Researcher: The target is a Paraburkholderia protein containing a DNA-directed RNA polymerase subunit alpha C-terminal domain.

Target sequence: MSAATIRPAQDIDVLCLPKQMTRRLRAHGITTVAELCAKRPADILAVTWFGPDTVREIREVLQTYGLDLRDIDTEAA

Starting nanobody, numbered sequentially along the chain: QVQLVESGGGLVQPRGSLRLSCAASGFTFDKSIMSWYRQAPGKEREMVSTIASLGLIINYSDSVKGRFTISRDNAKNTVYLHMNSLKPEDTAVYYCNAANSKLNPWGQGTQVTVSS

Modeller: Nothing here has been made or measured; all structures and binding effects are predictions.

Researcher: In the first round, does A52S push the binder's predicted affinity up or down?

Modeller: Down, sharply. The binder's Ala52, in CDR2, rests against the target's Glu57, and with serine there is no reliable pose. The spot may be too tight for even an added hydroxyl. The starting design remains the incumbent.

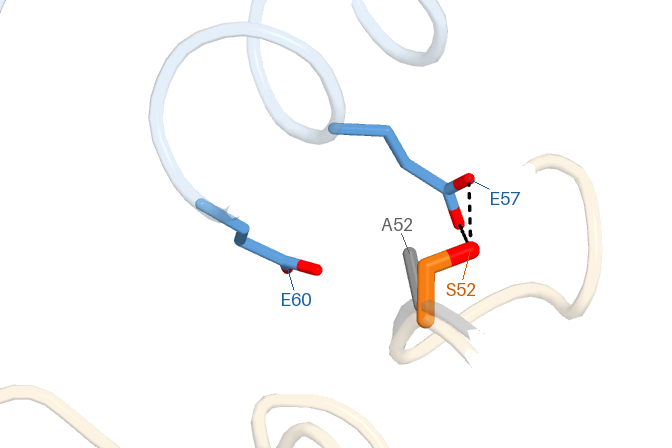
A52S beside target Glu57 and Glu60, with the old side chain gray, the new one orange and target residues blue. The close-ups each come from a single predicted structure, whose polar contacts are dashed; the discussion ignores those that don't recur across predictions.

Researcher: Is L56N likely to gain or lose affinity?

Modeller: Likely to lose a great deal. Leu56 in CDR2 lies against the target's Asp53 and Glu57, and its backbone hydrogen-bonds to Glu57. Asparagine yields no convincing complex, perhaps because it cannot replace leucine's nonpolar surface.

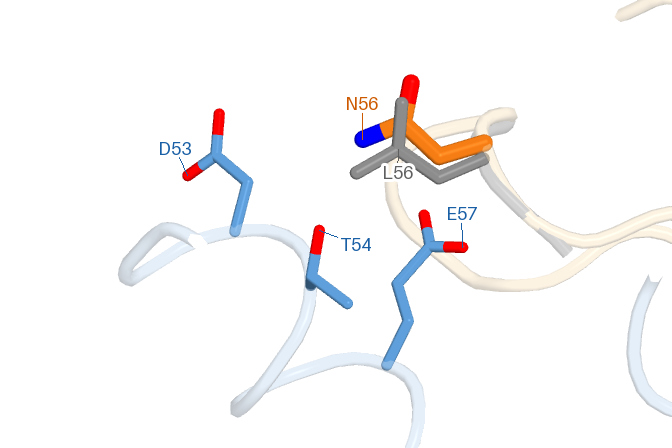
L56N overlaid on the earlier pose, with target Asp53, Thr54 and Glu57.

Researcher: Is predicted binding diminished with L56F?

Modeller: Yes, greatly. Phenylalanine is nonpolar too, yet it leaves the pose uncertain where leucine sat against Asp53 and Glu57. That suggests shape matters here as well as hydrophobicity.

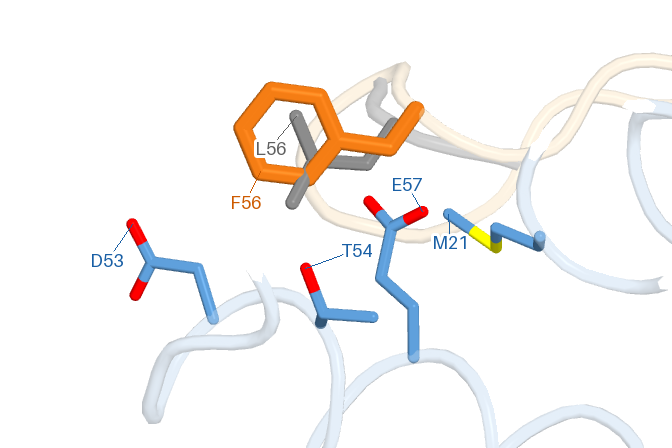
L56F with target Met21, Asp53, Thr54 and Glu57.

Researcher: Classify the modelled effect of S53R: enhancing, neutral or detrimental?

Modeller: Highly detrimental. Ser53 in CDR2 hydrogen-bonds to the target's Glu60 through both backbone and side chain. Arginine could in principle pair with glutamate, but no dependable pose emerges. It is probably too long for this close arrangement.

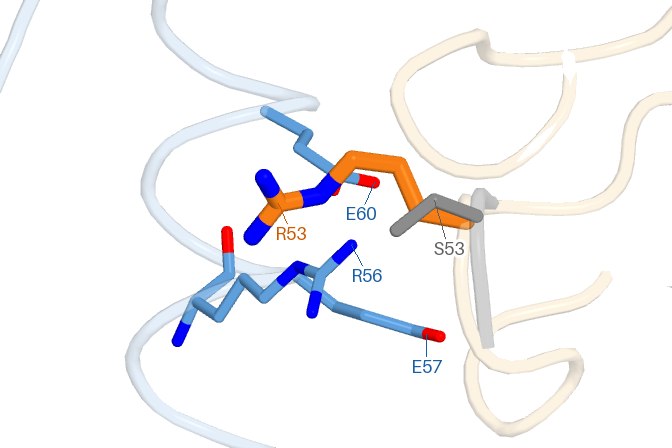
S53R overlaid on the earlier pose, with target Arg56, Glu57 and Glu60.

Researcher: I'd welcome your opinion on whether I57F moves affinity up or down.

Modeller: Far down, by prediction. The binder's Ile57, also in CDR2, nestles among the target's Leu17, Pro18, Met21, Glu57, Ile58 and Val61, with a backbone hydrogen bond to Glu57. Phenylalanine finds no settled pose, so this mostly hydrophobic pocket seems to suit isoleucine's shape better.

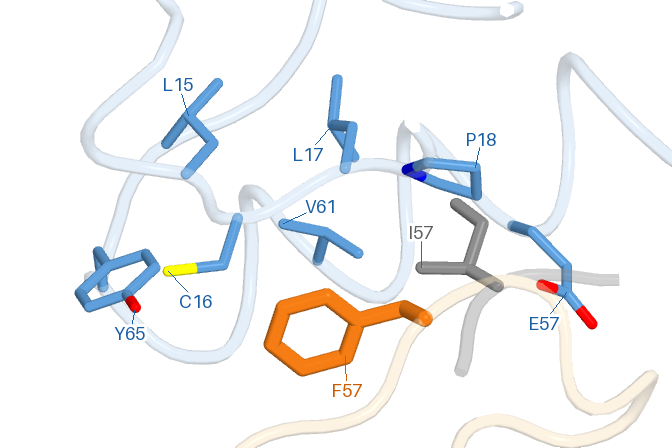
I57F with target Leu15, Cys16, Leu17, Pro18, Glu57, Val61 and Tyr65.

Researcher: Assess whether G55L is likely to gain or lose affinity.

Modeller: Likely to lose it. The backbone of CDR2's Gly55 hydrogen-bonds to the target's Glu57, and leucine makes the pose unreliable. Glycine allows backbone angles that other residues resist, which this loop may need.

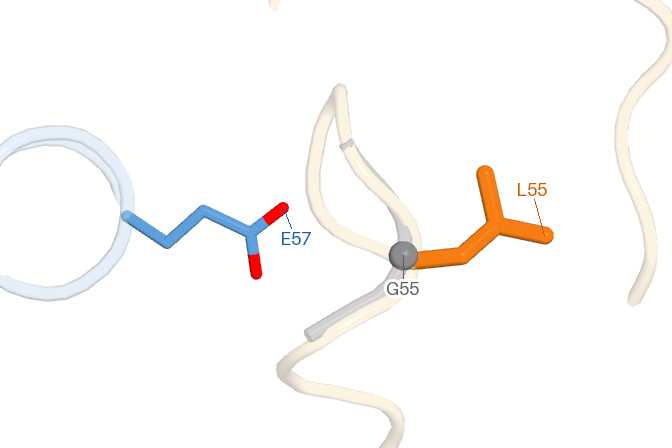
G55L beside target Glu57.

Researcher: Is modelled binding diminished in the L54F variant?

Modeller: No, it is enhanced. Like leucine, Phe54 in CDR2 lies against the target's Asp53, Arg56 and Glu57 and keeps a backbone hydrogen bond to Glu57. Elsewhere, the binder's Leu56 gains contact with Thr54, while its Asp30 loses a backbone hydrogen bond to Arg56. The broad ring may cover the aliphatic stems of those charged residues better. This variant becomes the incumbent.

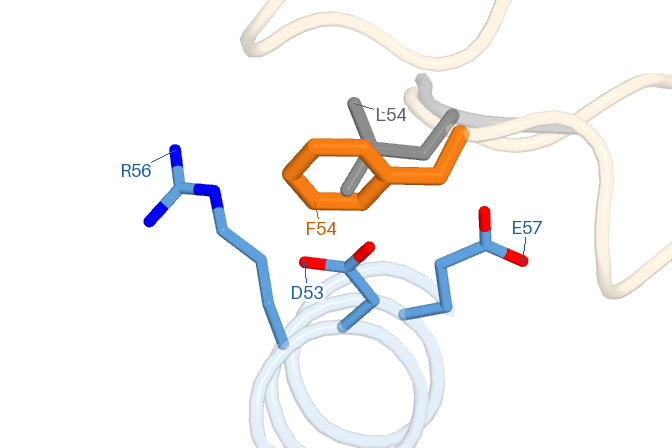
L54F with target Asp53, Arg56 and Glu57.

Researcher: Is L56R expected to be enhancing, neutral or detrimental?

Modeller: Severely detrimental. The binder's Leu56 now touches Asp53, Thr54 and Glu57, and arginine gives no credible pose despite those acidic neighbours. Together with asparagine and phenylalanine, this points to a need for leucine's particular fit.

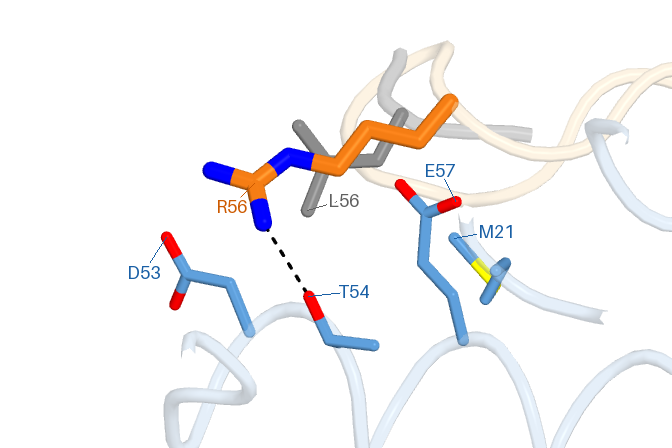
L56R with target Met21, Asp53, Thr54 and Glu57.

Researcher: Does A99Y push computed affinity up or down?

Modeller: Up. Ala99 in CDR3 has no consistent contact with the target. Tyrosine reaches the helical residues Gln63 and Thr64, leaning on both and hydrogen-bonding to the backbone of Gln63. Its length and hydroxyl apparently extend the interface, and it joins Phe54 in the incumbent.

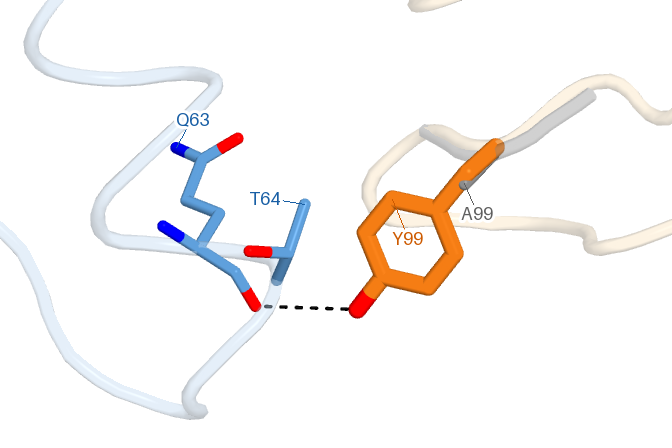
A99Y with target Gln63 and Thr64.

Researcher: Would you expect I33V to gain or lose affinity?

Modeller: I'd expect a loss. Position 33 in CDR1 touches the target's Glu60 with either residue, so the contacts don't explain it. Being one carbon smaller, valine may simply cover less surface.

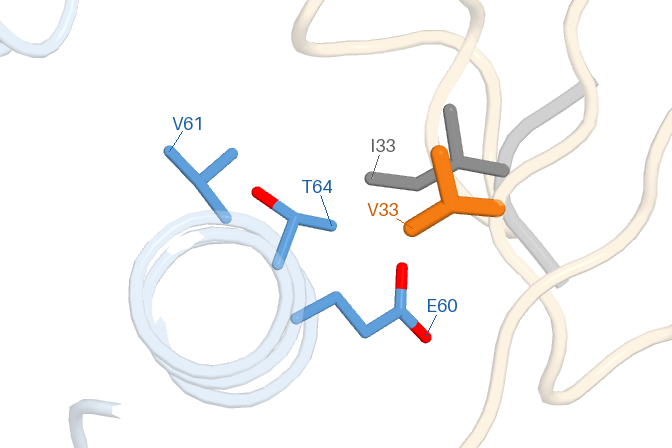
I33V with target Glu60, Val61 and Thr64.

Researcher: Does K31S diminish predicted binding?

Modeller: No, it is essentially undiminished. Lysine and serine at this CDR1 position both only graze the target's Arg56 and Glu60. Removing a positive charge near Arg56 brings no evident benefit, so the incumbent keeps Lys31.

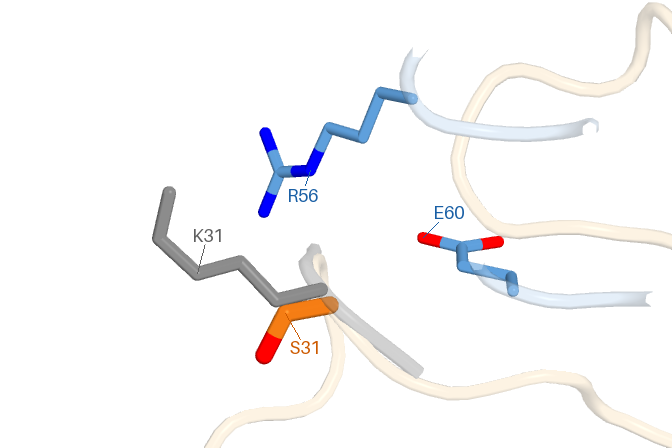
K31S with target Arg56 and Glu60.

Researcher: How would you classify the predicted effect of K102R?

Modeller: Neutral. Neither lysine nor arginine at this CDR3 position makes lasting contact with the target, and the charge is unchanged. Lys102 stays.

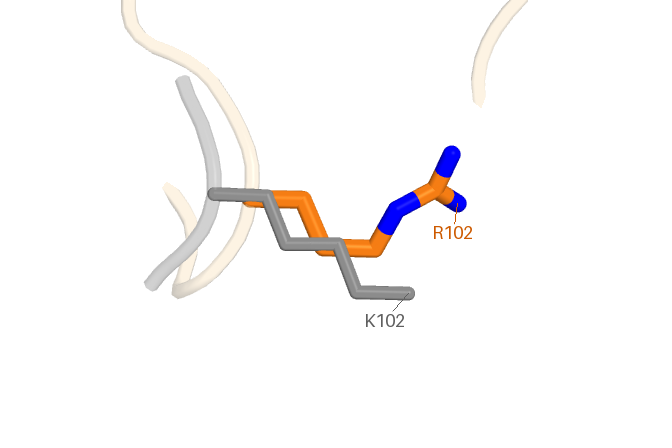
K102R, with no target residue near enough to draw.

Researcher: Does I57L send modelled affinity up or down?

Modeller: Steeply down. Leucine is the same size as isoleucine but branches one carbon farther out. Where isoleucine fills the target's pocket around Leu17, Met21 and Val61, leucine gives no trustworthy pose. As with phenylalanine, hydrophobicity alone seems insufficient.

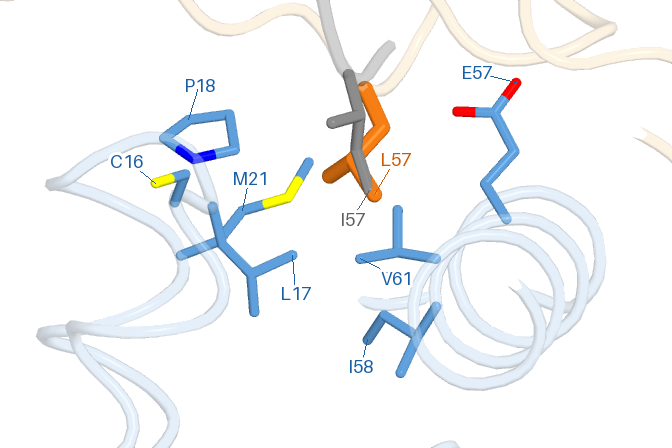
I57L with target Cys16, Leu17, Pro18, Met21, Glu57, Ile58 and Val61.

Researcher: Is the N59Y variant likely to gain or lose affinity?

Modeller: Likely to lose heavily. Asn59 in CDR2 hydrogen-bonds to the backbone of Cys16, in a target loop. Tyrosine touches Cys16 but forfeits that bond, suggesting that a short, well-placed amide is worth more here than bulk.

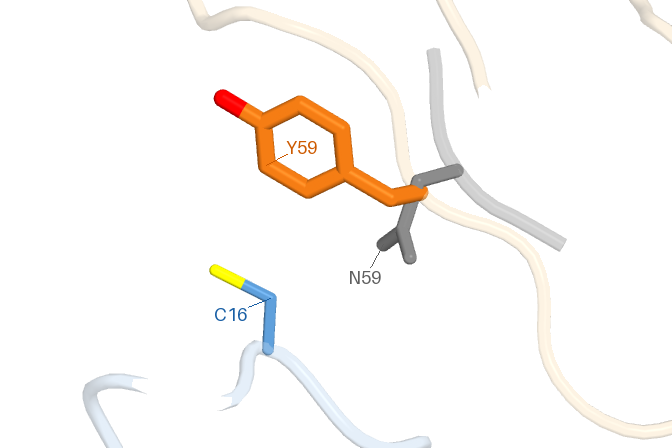
N59Y beside target Cys16.

Researcher: Is computed binding diminished with S101L?

Modeller: No, it improves. Ser101 in CDR3 has no stable target contact, whereas leucine settles against Gln63, which the binder's Tyr99 also touches. The larger nonpolar side chain probably buries more surface there. The incumbent now carries Phe54, Tyr99 and Leu101.

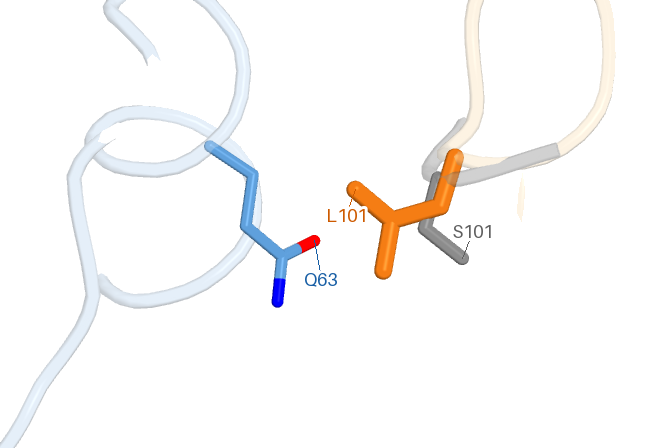
S101L beside target Gln63.

Researcher: Is D30E predicted to be enhancing, neutral or detrimental?

Modeller: Neutral. Asp30 in CDR1 no longer engages the target consistently, and the longer glutamate doesn't either. The incumbent stands.

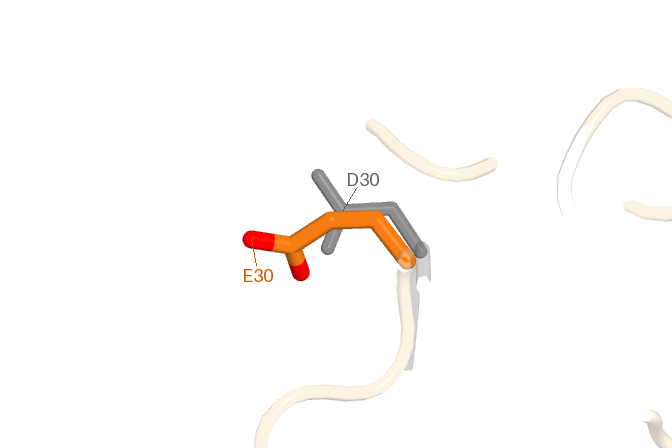
D30E, with no target residue near enough to draw.

Researcher: Does Y99A push expected affinity up or down?

Modeller: Down. Returning to alanine removes the contacts with the target's Gln63 and Thr64, including the hydrogen bond. Tyrosine therefore appears to contribute even with Leu101 present, and it stays.

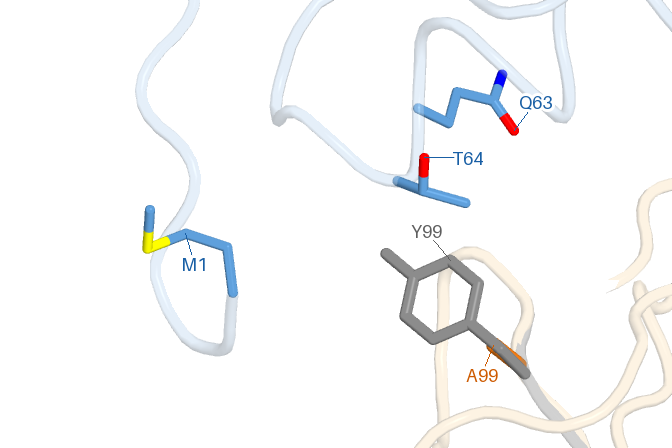
Y99A with target Met1, Gln63 and Thr64.

Researcher: Assess whether G55D is likely to gain or lose affinity.

Modeller: Likely to lose a lot. Glycine's backbone bonds to the target's Glu57, but aspartate, like leucine, leaves no well-defined pose. Both results fit a loop that needs glycine, and repulsion from the target's Glu57 and Asp53 may explain the larger loss here.

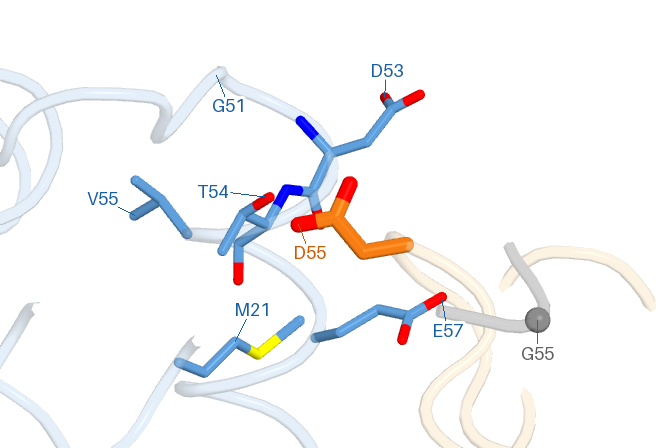
G55D overlaid on the earlier pose, with target Met21, Asp53, Thr54 and Glu57 among the residues drawn.

Researcher: Which design comes out best overall?

Modeller: The incumbent with L54F, A99Y and S101L. Its predicted binding is far better than the starting design's, and its interface is modelled with confidence.

Final sequence: QVQLVESGGGLVQPRGSLRLSCAASGFTFDKSIMSWYRQAPGKEREMVSTIASFGLIINYSDSVKGRFTISRDNAKNTVYLHMNSLKPEDTAVYYCNAYNLKLNPWGQGTQVTVSS

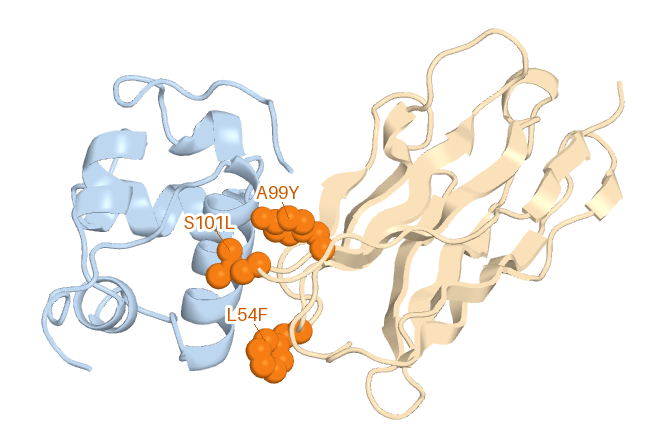
The whole final complex, with the target pale blue, the binder pale orange and the changed side chains as orange spheres.

Researcher: What does this target want from a binder?

Modeller: The predictions favor a precisely fitted CDR2, with the backbone of binder residues 54 to 57 hydrogen-bonding to the target's Glu57. They favor tiny residues at Ala52 and Gly55, an aromatic ring at Phe54, leucine at 56, and isoleucine at 57 for the hydrophobic pocket. Short polar side chains suit the flanks, with Ser53 bonding to the target's Glu60 and Asn59 to its Cys16 backbone.

Beyond CDR2, they favor Ile33 against the target's Glu60, and larger CDR3 side chains that reach the helix: Tyr99 on Gln63 and Thr64, and Leu101 on Gln63. Binder positions 30, 31 and 102 seem indifferent to the changes tried.

They argue against enlarging 52, 53, 55 or 59, reshaping 56 or 57, and shrinking 33 or 99. Although the target's surface here is acidic, arginine at 53 or 56 fares badly, so fit appears to matter more than opposite charge.